# Mutating a minibinder against a Bacillota DUF1934 protein

The starting design was a 94-residue minibinder directed at a DUF1934 domain-containing protein from Bacillota. All structures and outcomes here are computed predictions, and none was measured experimentally.

Target sequence: MRMKDVIISVTGVQQGVNGPDAMELVTAGQYGQDEKETLLTWQESELTGMEGTKTSLCVQPRSVVLSREGTLNTRMEFEEGRKRYFLYETPFGSATMGLNTRRIVNRLGAHGGEIEIDYSVDMDDTIVGRNRFFIRVQEPRPSHISDVTYPN

Starting binder: SFAAVVERFAEENRERLRRLLPADADYLRVSPDREERTPRLEAVRDDGDGERPEARPVDDPEVRELVARLYAQLHFYGMFDGRLYGLEIRLYLR

The two are predicted to dock like this:
């Protein structure tokens, strides 16, 4: 798969009893797509507190896998209508959690686009979080070139 | 927020934690422990007079299960900010 440089915007929203909460990041990364899958990957940094971790999103027609490898390790498989489980690992402990995918809206194409994942997380069928991931992938614009004025 | 989730968790579990911890404890302290890769749990008595707080280790599987549920609720924040895994957390019992 041929990968290209992109700008990645990630927005997370958690619905809690105290109202919604949101987290955002914007980072540079790599993006590729072929007939079988779309792959999005980026290196975490000190700004996210996860330096030494590579984050990947592998999108297939019926599933999405979010992976972290390095100083933090995670694998979350999202599939509508099918409950999955993942090992939630932290530097100081781990737990098996249920992953309930309510909706995946995939609008990723050859040049980027958007993907949204609406899901909840539980322990022993007790919901502990209801979340939405929204990821936008954009090719870098040559804005410095486009800002150059040529006499007509 | 992270802090709001911790505070709410403490409120919801206060009665249960009071039954599981020493009666004179003011809070449960949850500390990262890189070597053991499990949080260090301590019942802390803190009179608030400037005296050094008295901390006693907690080795109760039921308390560990509650802390695991807290970390699951904080999962969302940890996905965006890994520094949160290094924070000491206090669950106040009063």
């Amino acid at each position: 798969m041929r990968m290209k440089d992109v700008i990645i915007s990630v927005t997370g929203v958690q619905q809690g009893v105290n109202g919604p909460d949101a987290m955002e990041l914007v980072t540079a990364g790599q993006y590729g797509q072929d007939e079988k899958e779309t792959l999005l990957t980026w290196q975490e940094s000190e700004l996210t507190g996860m330096e030494g971790t590579k984050t990947s999103l592998c999108v297939q027609p019926r599933s999405v896998v979010l992976s972290r490898e390095g100083t933090l390790n995670t694998r979350m498989e999202f599939e509508e209508g099918r409950k999955r489980y993942f090992l939630y690992e932290t530097p100081f402990g781990s737990a098996t959690m249920g992953l309930n995918t309510r909706r995946i809206v995939n609008r990723l194409g050859a040049h980027g686009g958007e993907i949204e994942i609406d899901y909840s997380v539980d322990m022993d069928d007790t919901i502990v979080g209801r979340n939405r991931f929204f990821i936008r992938v954009q090719e870098p614009r040559p804005s410095h070139i486009s800002d150059v004025t040529y006499p007509n | 927020s992270f802090a709001a989730v911790v505070e709410r968790f403490a409120e919801e579990n206060r009665e249960r934690l009071r039954r599981l911890l020493p009666a004179d404890a003011d809070y449960l302290r949850v500390s990262p422990d890189r070597e053991e890769r499990t949080p260090r749990l301590e019942a802390v008595r803190d009179d608030g007079d400037g005296e050094r707080p008295e901390a006693r280790p907690v080795d109760d599987p039921e308390v560990r299960e509650l802390v695991a549920r807290l970390y699951a609720q904080l999962h969302f924040y940890g996905m965006f900010d890994g520094r949160l895994y290094g924070l000491e957390i206090r669950l106040y019992l009063r």

The binder laid its second helix across a largely hydrophobic surface of target strands, using Ala68, Ala72, His75, Phe76 and Tyr77. In the following loop, Met79 and Phe80 reached toward target Phe133. Binder Pro32, Thr38 and Tyr85 met the target loop carrying Phe92, while binder Glu65 and Arg69 lay near target Asp124. Each mutant was built on the best design so far, called the working design, and compared with it.

## M79W/F80M

In the loop after helix 2, binder Met79 touched target Met76 and Phe133 and made a backbone hydrogen bond to Arg68. Binder Phe80 rested against target Val10, Gly12, Met23, Leu25 and Phe133.

M79W/F80M was predicted to be a compromised binder and was dropped. It could not be placed reliably on the target, so its contacts are unknown. A bulky indole at 79 or the missing ring at 80 could have been responsible.

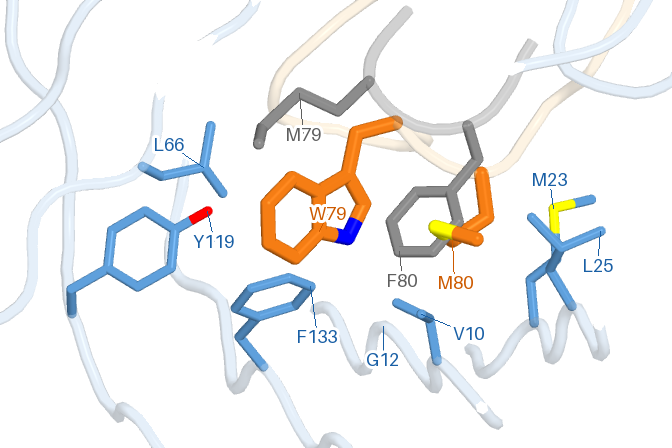
M79W/F80M near target Val10, Met23 and Phe133, with old side chains in gray, new ones in orange and target residues in blue. Throughout, dashed lines are the polar contacts of just the one model drawn; the text follows the consensus of the predictions, so the two can differ.

## F80W

This mutation enlarged the ring of binder Phe80, which lay on the hydrophobic patch around target Val10, Met23 and Phe133.

Predicted affinity was essentially unaltered, and Phe80 stayed. Tryptophan kept those partners but lost target Gly12 and Leu25. Binder Met79 picked up target Leu66, while binder Thr38 lost its backbone hydrogen bond to Phe92 and Tyr85 left target Tyr88. The patch apparently accepted a larger aromatic without rewarding it.

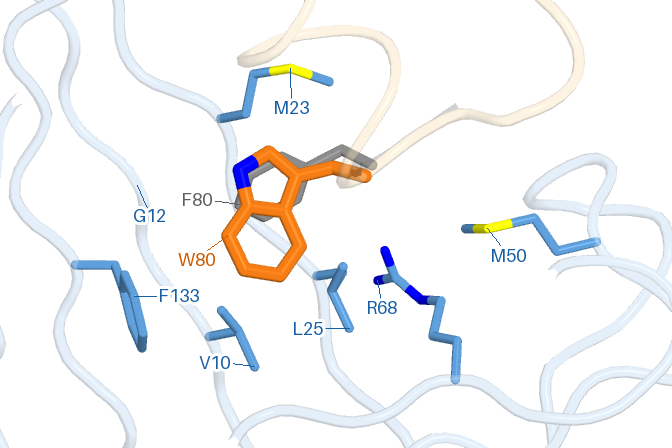
F80W beside target Val10, Met23 and Phe133.

## F80T

Here binder Phe80, over the same patch, became a small, polar, beta-branched threonine.

The prediction was for a far worse binder, with no trustworthy placement on the target, and it was discarded. Since tryptophan had been tolerated, the likely problem was that threonine could not cover the hydrophobic surface a ring did.

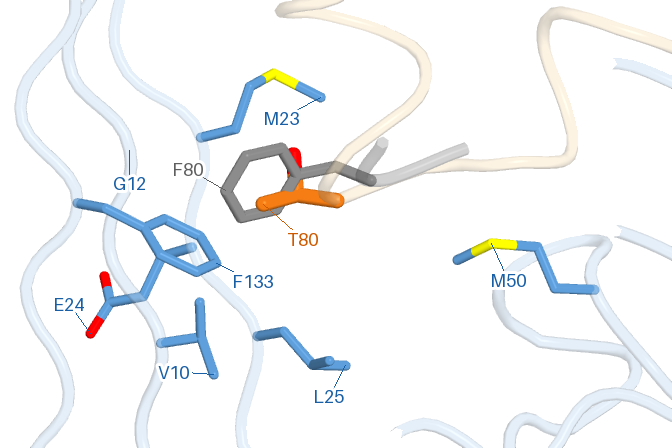
F80T with target Val10, Met23, Leu25 and Phe133.

## S1H

Ser1, at the binder's N-terminus, hydrogen bonded through its backbone to target Asp21.

Computed binding was about the same, so serine was retained. Histidine made the same bond, as one would expect of a contact that does not need the side chain.

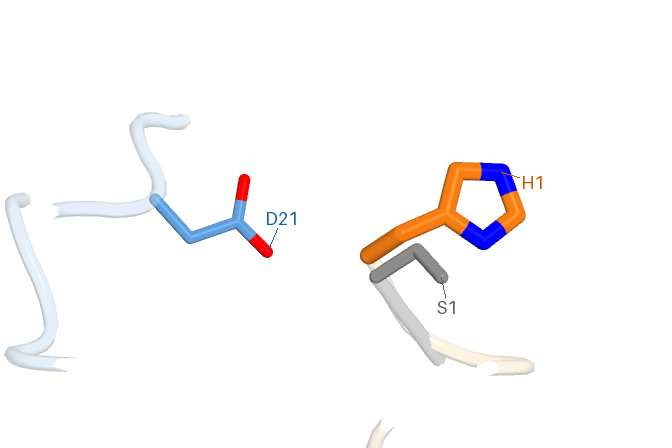
S1H next to target Asp21.

## F80K/Y85W

Binder Phe80 covered the patch around target Val10, while Tyr85, in helix 3, touched target Leu72, Tyr88, Thr90, Pro91 and Phe92.

This mutant came out as a compromised binder in the model and was set aside. No dependable binding pose emerged. Putting a lysine charge on a hydrophobic patch is a plausible cause, though Y85W may have contributed.

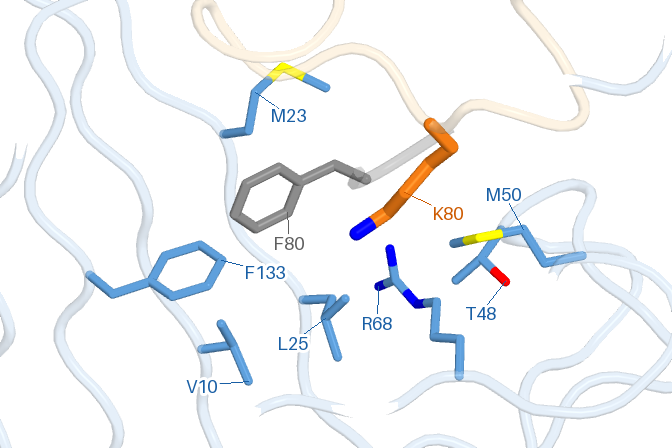
F80K near target Val10, Met23 and Phe133, with the mutant laid onto the earlier design's pose.

## E62R/E65R

Two glutamates in binder helix 2 became arginines. Glu62 had no consistent target contact, and Glu65 sat close to the like charge of target Asp124.

Predicted affinity improved, and this became the working design. Arg62 still had no regular partner, and Arg65 only grazed Asp124. Relief of charge repulsion is the simplest explanation, although the two mutations were not separated.

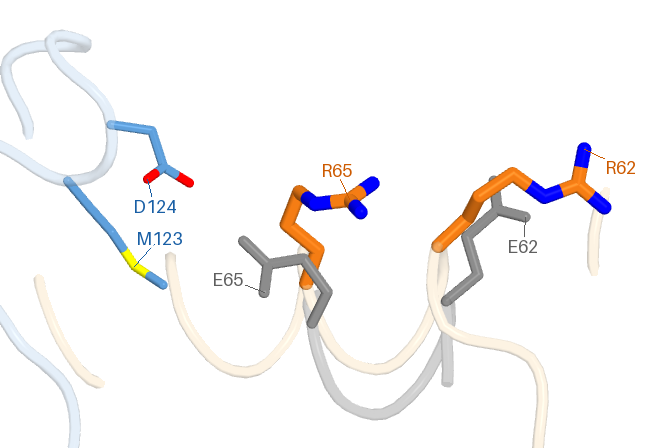
E62R/E65R with target Met123 and Asp124.

## P32R

Pro32, in the binder's first strand, leaned against target Phe92.

The mutant was judged a probable better binder and was carried forward. Arg32 contacted target Pro91 instead. Its long aliphatic stem may suit that loop, and removing proline may have eased the strand's backbone, but the contact swap alone does not settle the reason.

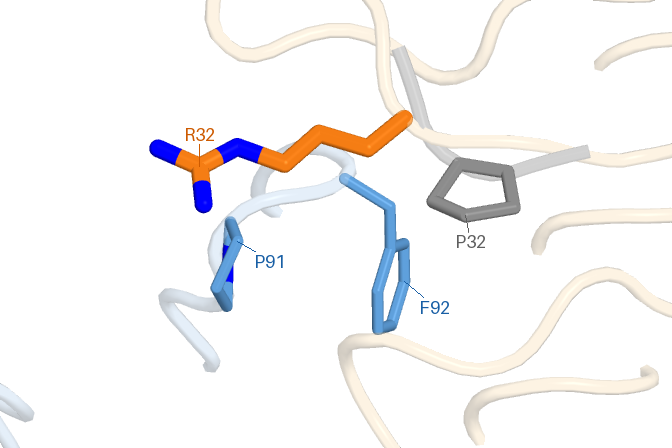
P32R beside target Pro91 and Phe92.

## Q73V/Y85W

Gln73, in binder helix 2, touched target Val128. In the current working design, binder Tyr85 hydrogen bonded to target Tyr88 and also contacted Thr90 and Phe92.

Computed binding was weaker, and neither mutation was kept. Val73 still met Val128, and binder Arg69 gained a salt bridge to Asp124. Trp85 lay against target Tyr88 and Pro91 without the hydrogen bond. Tryptophan may fit poorly there, or valine's low helix propensity may have hurt.

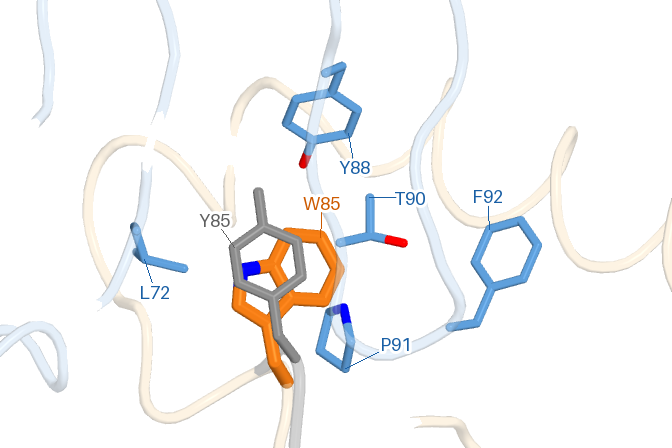
Y85W among target Leu72, Tyr88, Pro91 and Phe92.

## F2Y

Phe2, in binder helix 1, made no lasting contact with the target. The mutation added only a hydroxyl.

F2Y was modelled as a severely compromised binder and was rejected. Tyr2 did not engage the target either, yet the pose moved. Binder Tyr71 lost its backbone hydrogen bond to target Tyr88, and binder Ala72 traded Met97 and Met123 for Tyr88. The hydroxyl might have disturbed the binder's own packing, but no contact at position 2 explains the result.

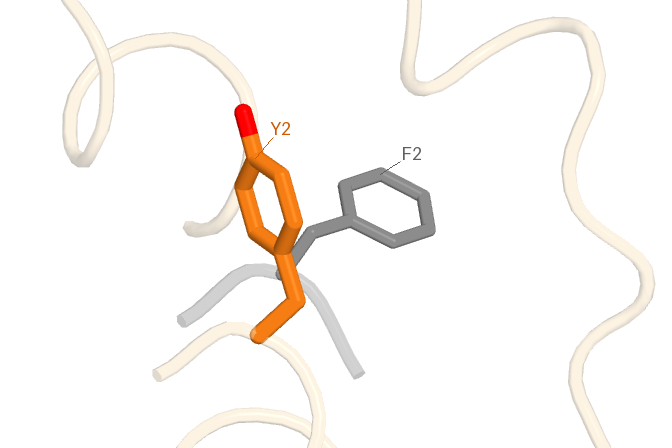
F2Y, with no target residue close enough to be drawn.

## F80L/D81E

Binder Phe80 now touched target Val10, Gly12, Met23 and Phe133, and its loop neighbor Asp81 just brushed target Thr48 and Met50.

Predicted affinity fell, so the working design stood. In a shifted pose, Leu80 kept only Met23, while Glu81 reached target Leu72 and hydrogen bonded to Tyr88. Binder Ser1, Arg8 and Tyr71 each lost an interaction. Leucine's reduced coverage fits a preference for a ring at 80, though D81E could share the blame.

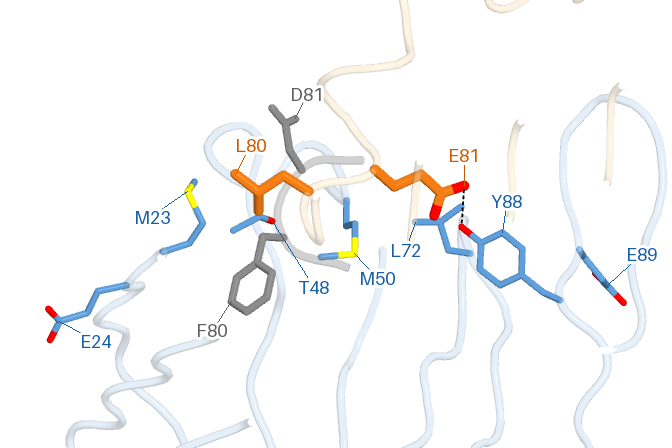
F80L/D81E with target Met23, Thr48, Leu72 and Tyr88.

## T38Q/R65K

Thr38, in binder strand 2, had only glancing contact with target Phe92 and Gly93. Binder Arg65 by now formed a salt bridge with target Asp124.

The model pointed to a much worse binder, and the pair was abandoned. The pose changed, leaving Gln38 without a steady partner and Lys65 skimming Phe92. Binder Arg69 took over the salt bridge, but Tyr71 lost its backbone bond to target Tyr88. Positive charge alone may not suffice at 65, although T38Q could equally have driven the loss.

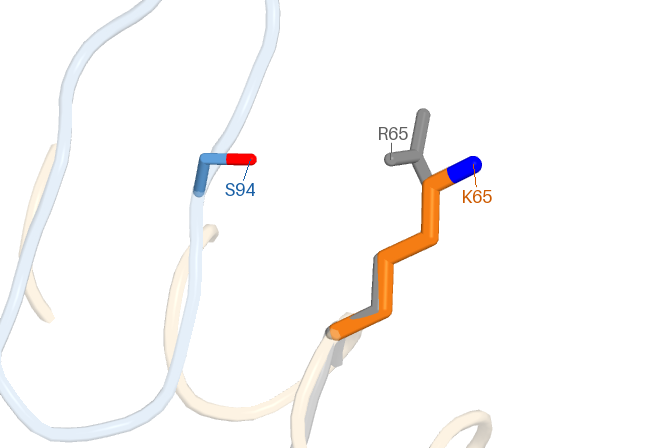
R65K near target Ser94, with the old binder laid onto the new pose.

## A68V/Q73E

Both positions lie in binder helix 2, where Ala68 touched target Met123 and Gln73 touched target Val128.

Tighter binding was computed, making this the new working design. Val68 kept Met123 and added target Phe92 and Gly93, while Glu73 stayed on Val128. Binder Arg65 and Arg69 gained hydrogen bonds to the backbones of target Ser94 and Met123, respectively. Binder Ala72 moved from Met97 and Met123 to Tyr88, and Ser1 lost its bond to Asp21. Valine plausibly filled space that alanine left open, but its effect was not isolated from that of Q73E.

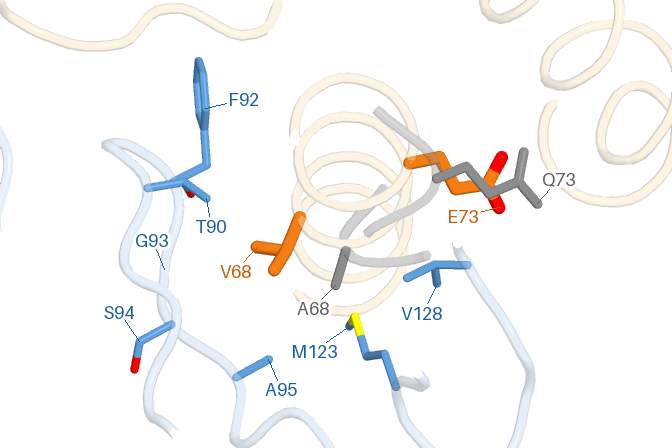
A68V/Q73E with target Phe92, Gly93, Met123 and Val128.

## P39M/F76Y

Pro39, in binder strand 2, lay against target Pro91 and Phe92. Phe76, in binder helix 2, now nestled among target Met76, Phe86, Tyr88, Met97 and Val121, with a backbone hydrogen bond to Asn131.

The mutant was predicted to bind less well and went no further. Met39 preserved proline's contacts, but Tyr76 gave up that whole cluster and touched target Gln14 instead. A hydroxyl is costly to bury among nonpolar groups, which makes F76Y the likelier, though unproven, cause.

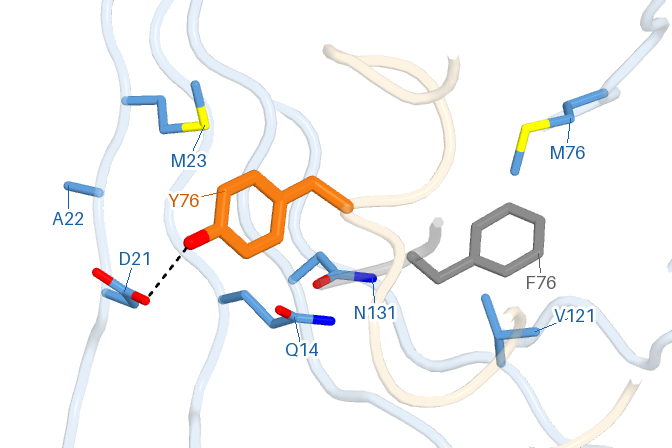
F76Y with target Gln14, Met76, Val121 and Asn131.

## R64A/Y85H

Arg64, in binder helix 2, rested on target Phe92. Binder Tyr85 touched target Leu72 and hydrogen bonded to Tyr88.

Predicted affinity hardly changed, and the mutations were not adopted. Ala64 retained faint contact with Phe92, His85 kept Leu72 without the hydrogen bond, and binder Asp81 gained target Met23. Neither weakened interaction seemed essential, so the earlier Y85W mutants may have suffered from bulk or from their accompanying mutations.

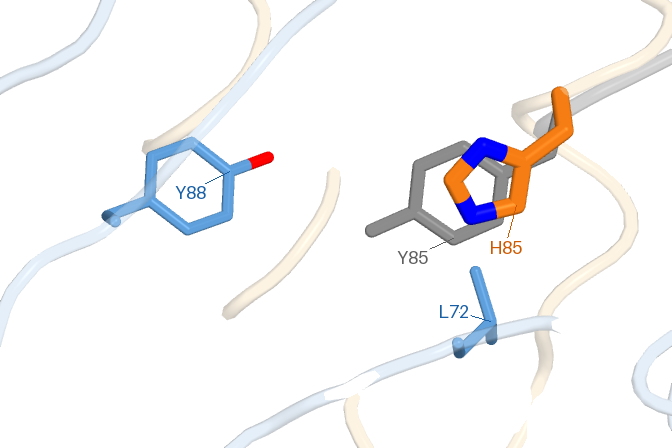
Y85H beside target Leu72 and Tyr88.

## L41R/Y71L

Leu41, in binder strand 2, touched target Phe92. Tyr71, in helix 2, spread across target Tyr88, Thr90, Pro91 and Phe92 and made a backbone hydrogen bond to Tyr88.

This was forecast to be a far worse binder and was discarded. The binder repositioned, and Arg41 found no stable contact. Leu71 kept the hydrogen bond, Thr90 and Phe92, but lost the packing with Tyr88 and Pro91. Binder Val30, Arg32 and Pro39 also lost contacts with that loop. Together, the mutations probably broke up the hydrophobic cradle around it.

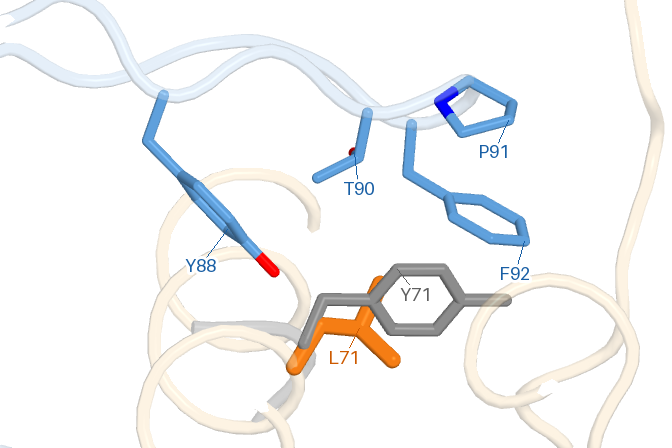
Y71L against target Tyr88, Thr90, Pro91 and Phe92.

## A72L

Binder Ala72, on the target-facing side of helix 2, touched target Tyr88.

Computed binding was much weaker, so alanine remained. Leu72 added target Met97 and Met123, and binder His75, Met79 and Phe80 also gained interactions. However, binder Arg65, Arg69 and Tyr71 lost their hydrogen bonds to target Ser94, Met123 and Tyr88, respectively. The larger side chain probably wedged the helix out of its close fit, costing more than the extra packing returned.

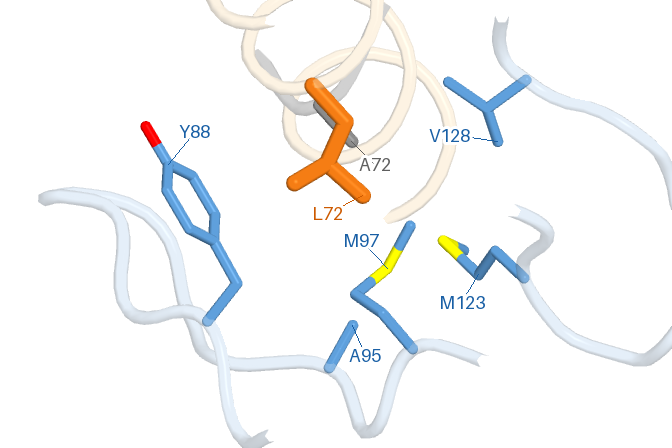
A72L among target Tyr88, Met97, Met123 and Val128.

## H75P

His75, also in binder helix 2, lay against target Tyr88.

H75P was modelled as a badly compromised binder and was not kept. Pro75 only skirted target Gln14 and Asp21. Despite some new contacts elsewhere, binder Arg65 lost its bond to Ser94, Val68 left Phe92, and Phe76 left target Met76. Proline lacks the amide hydrogen a helix needs, so distortion of the main binding helix is a likely explanation.

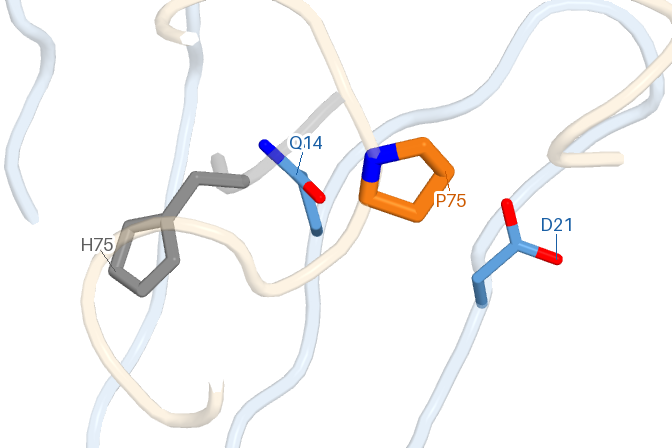
H75P near target Gln14 and Asp21, with the old binder laid onto the new pose.

## What the predictions favor for this target

The best design overall carried P32R/E62R/E65R/A68V/Q73E. It was predicted to bind far better than the start, with a confidently modelled interface.

Final binder: SFAAVVERFAEENRERLRRLLPADADYLRVSRDREERTPRLEAVRDDGDGERPEARPVDDPRVRRLVVRLYAELHFYGMFDGRLYGLEIRLYLR

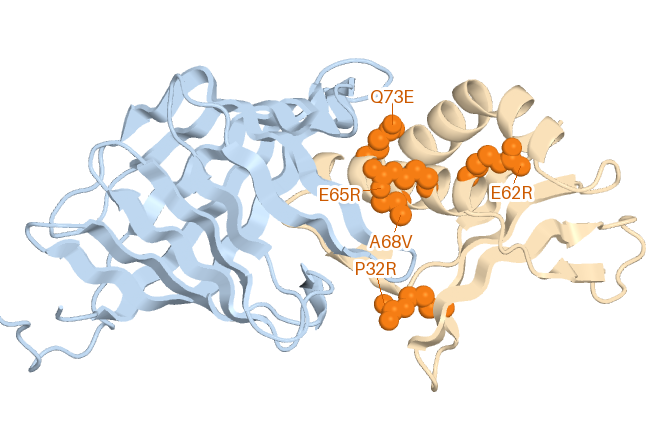
The final complex, with the target in pale blue, the binder in pale orange and side chains that differ from the start as orange spheres.

The predictions favor an intact helix 2 seated closely on the target's strands, with alanine at binder position 72 and phenylalanine at 76 in the nonpolar cluster beside target Phe86 and Met97. Position 80 appears to need a large aromatic, Phe or Trp, over target Val10 and Phe133.

Around target Pro91 and Phe92, the favored arrangement combines binder Tyr71, Val68 and Leu41 with arginine at 32. Near target Asp124, it has arginine at 65 in place of an acid. Arg62 and Glu73 arrived in paired mutations, so their own value is unknown, while positions 1, 64 and 85 tolerated some change.

The predictions argue against bulk at 72, proline at 75 and a small polar residue at 80. Less certainly, they disfavor other nonaromatics at 80, tyrosine at 76 and tryptophan at 85. They also favor keeping Phe2, even though it made no steady contact with the target.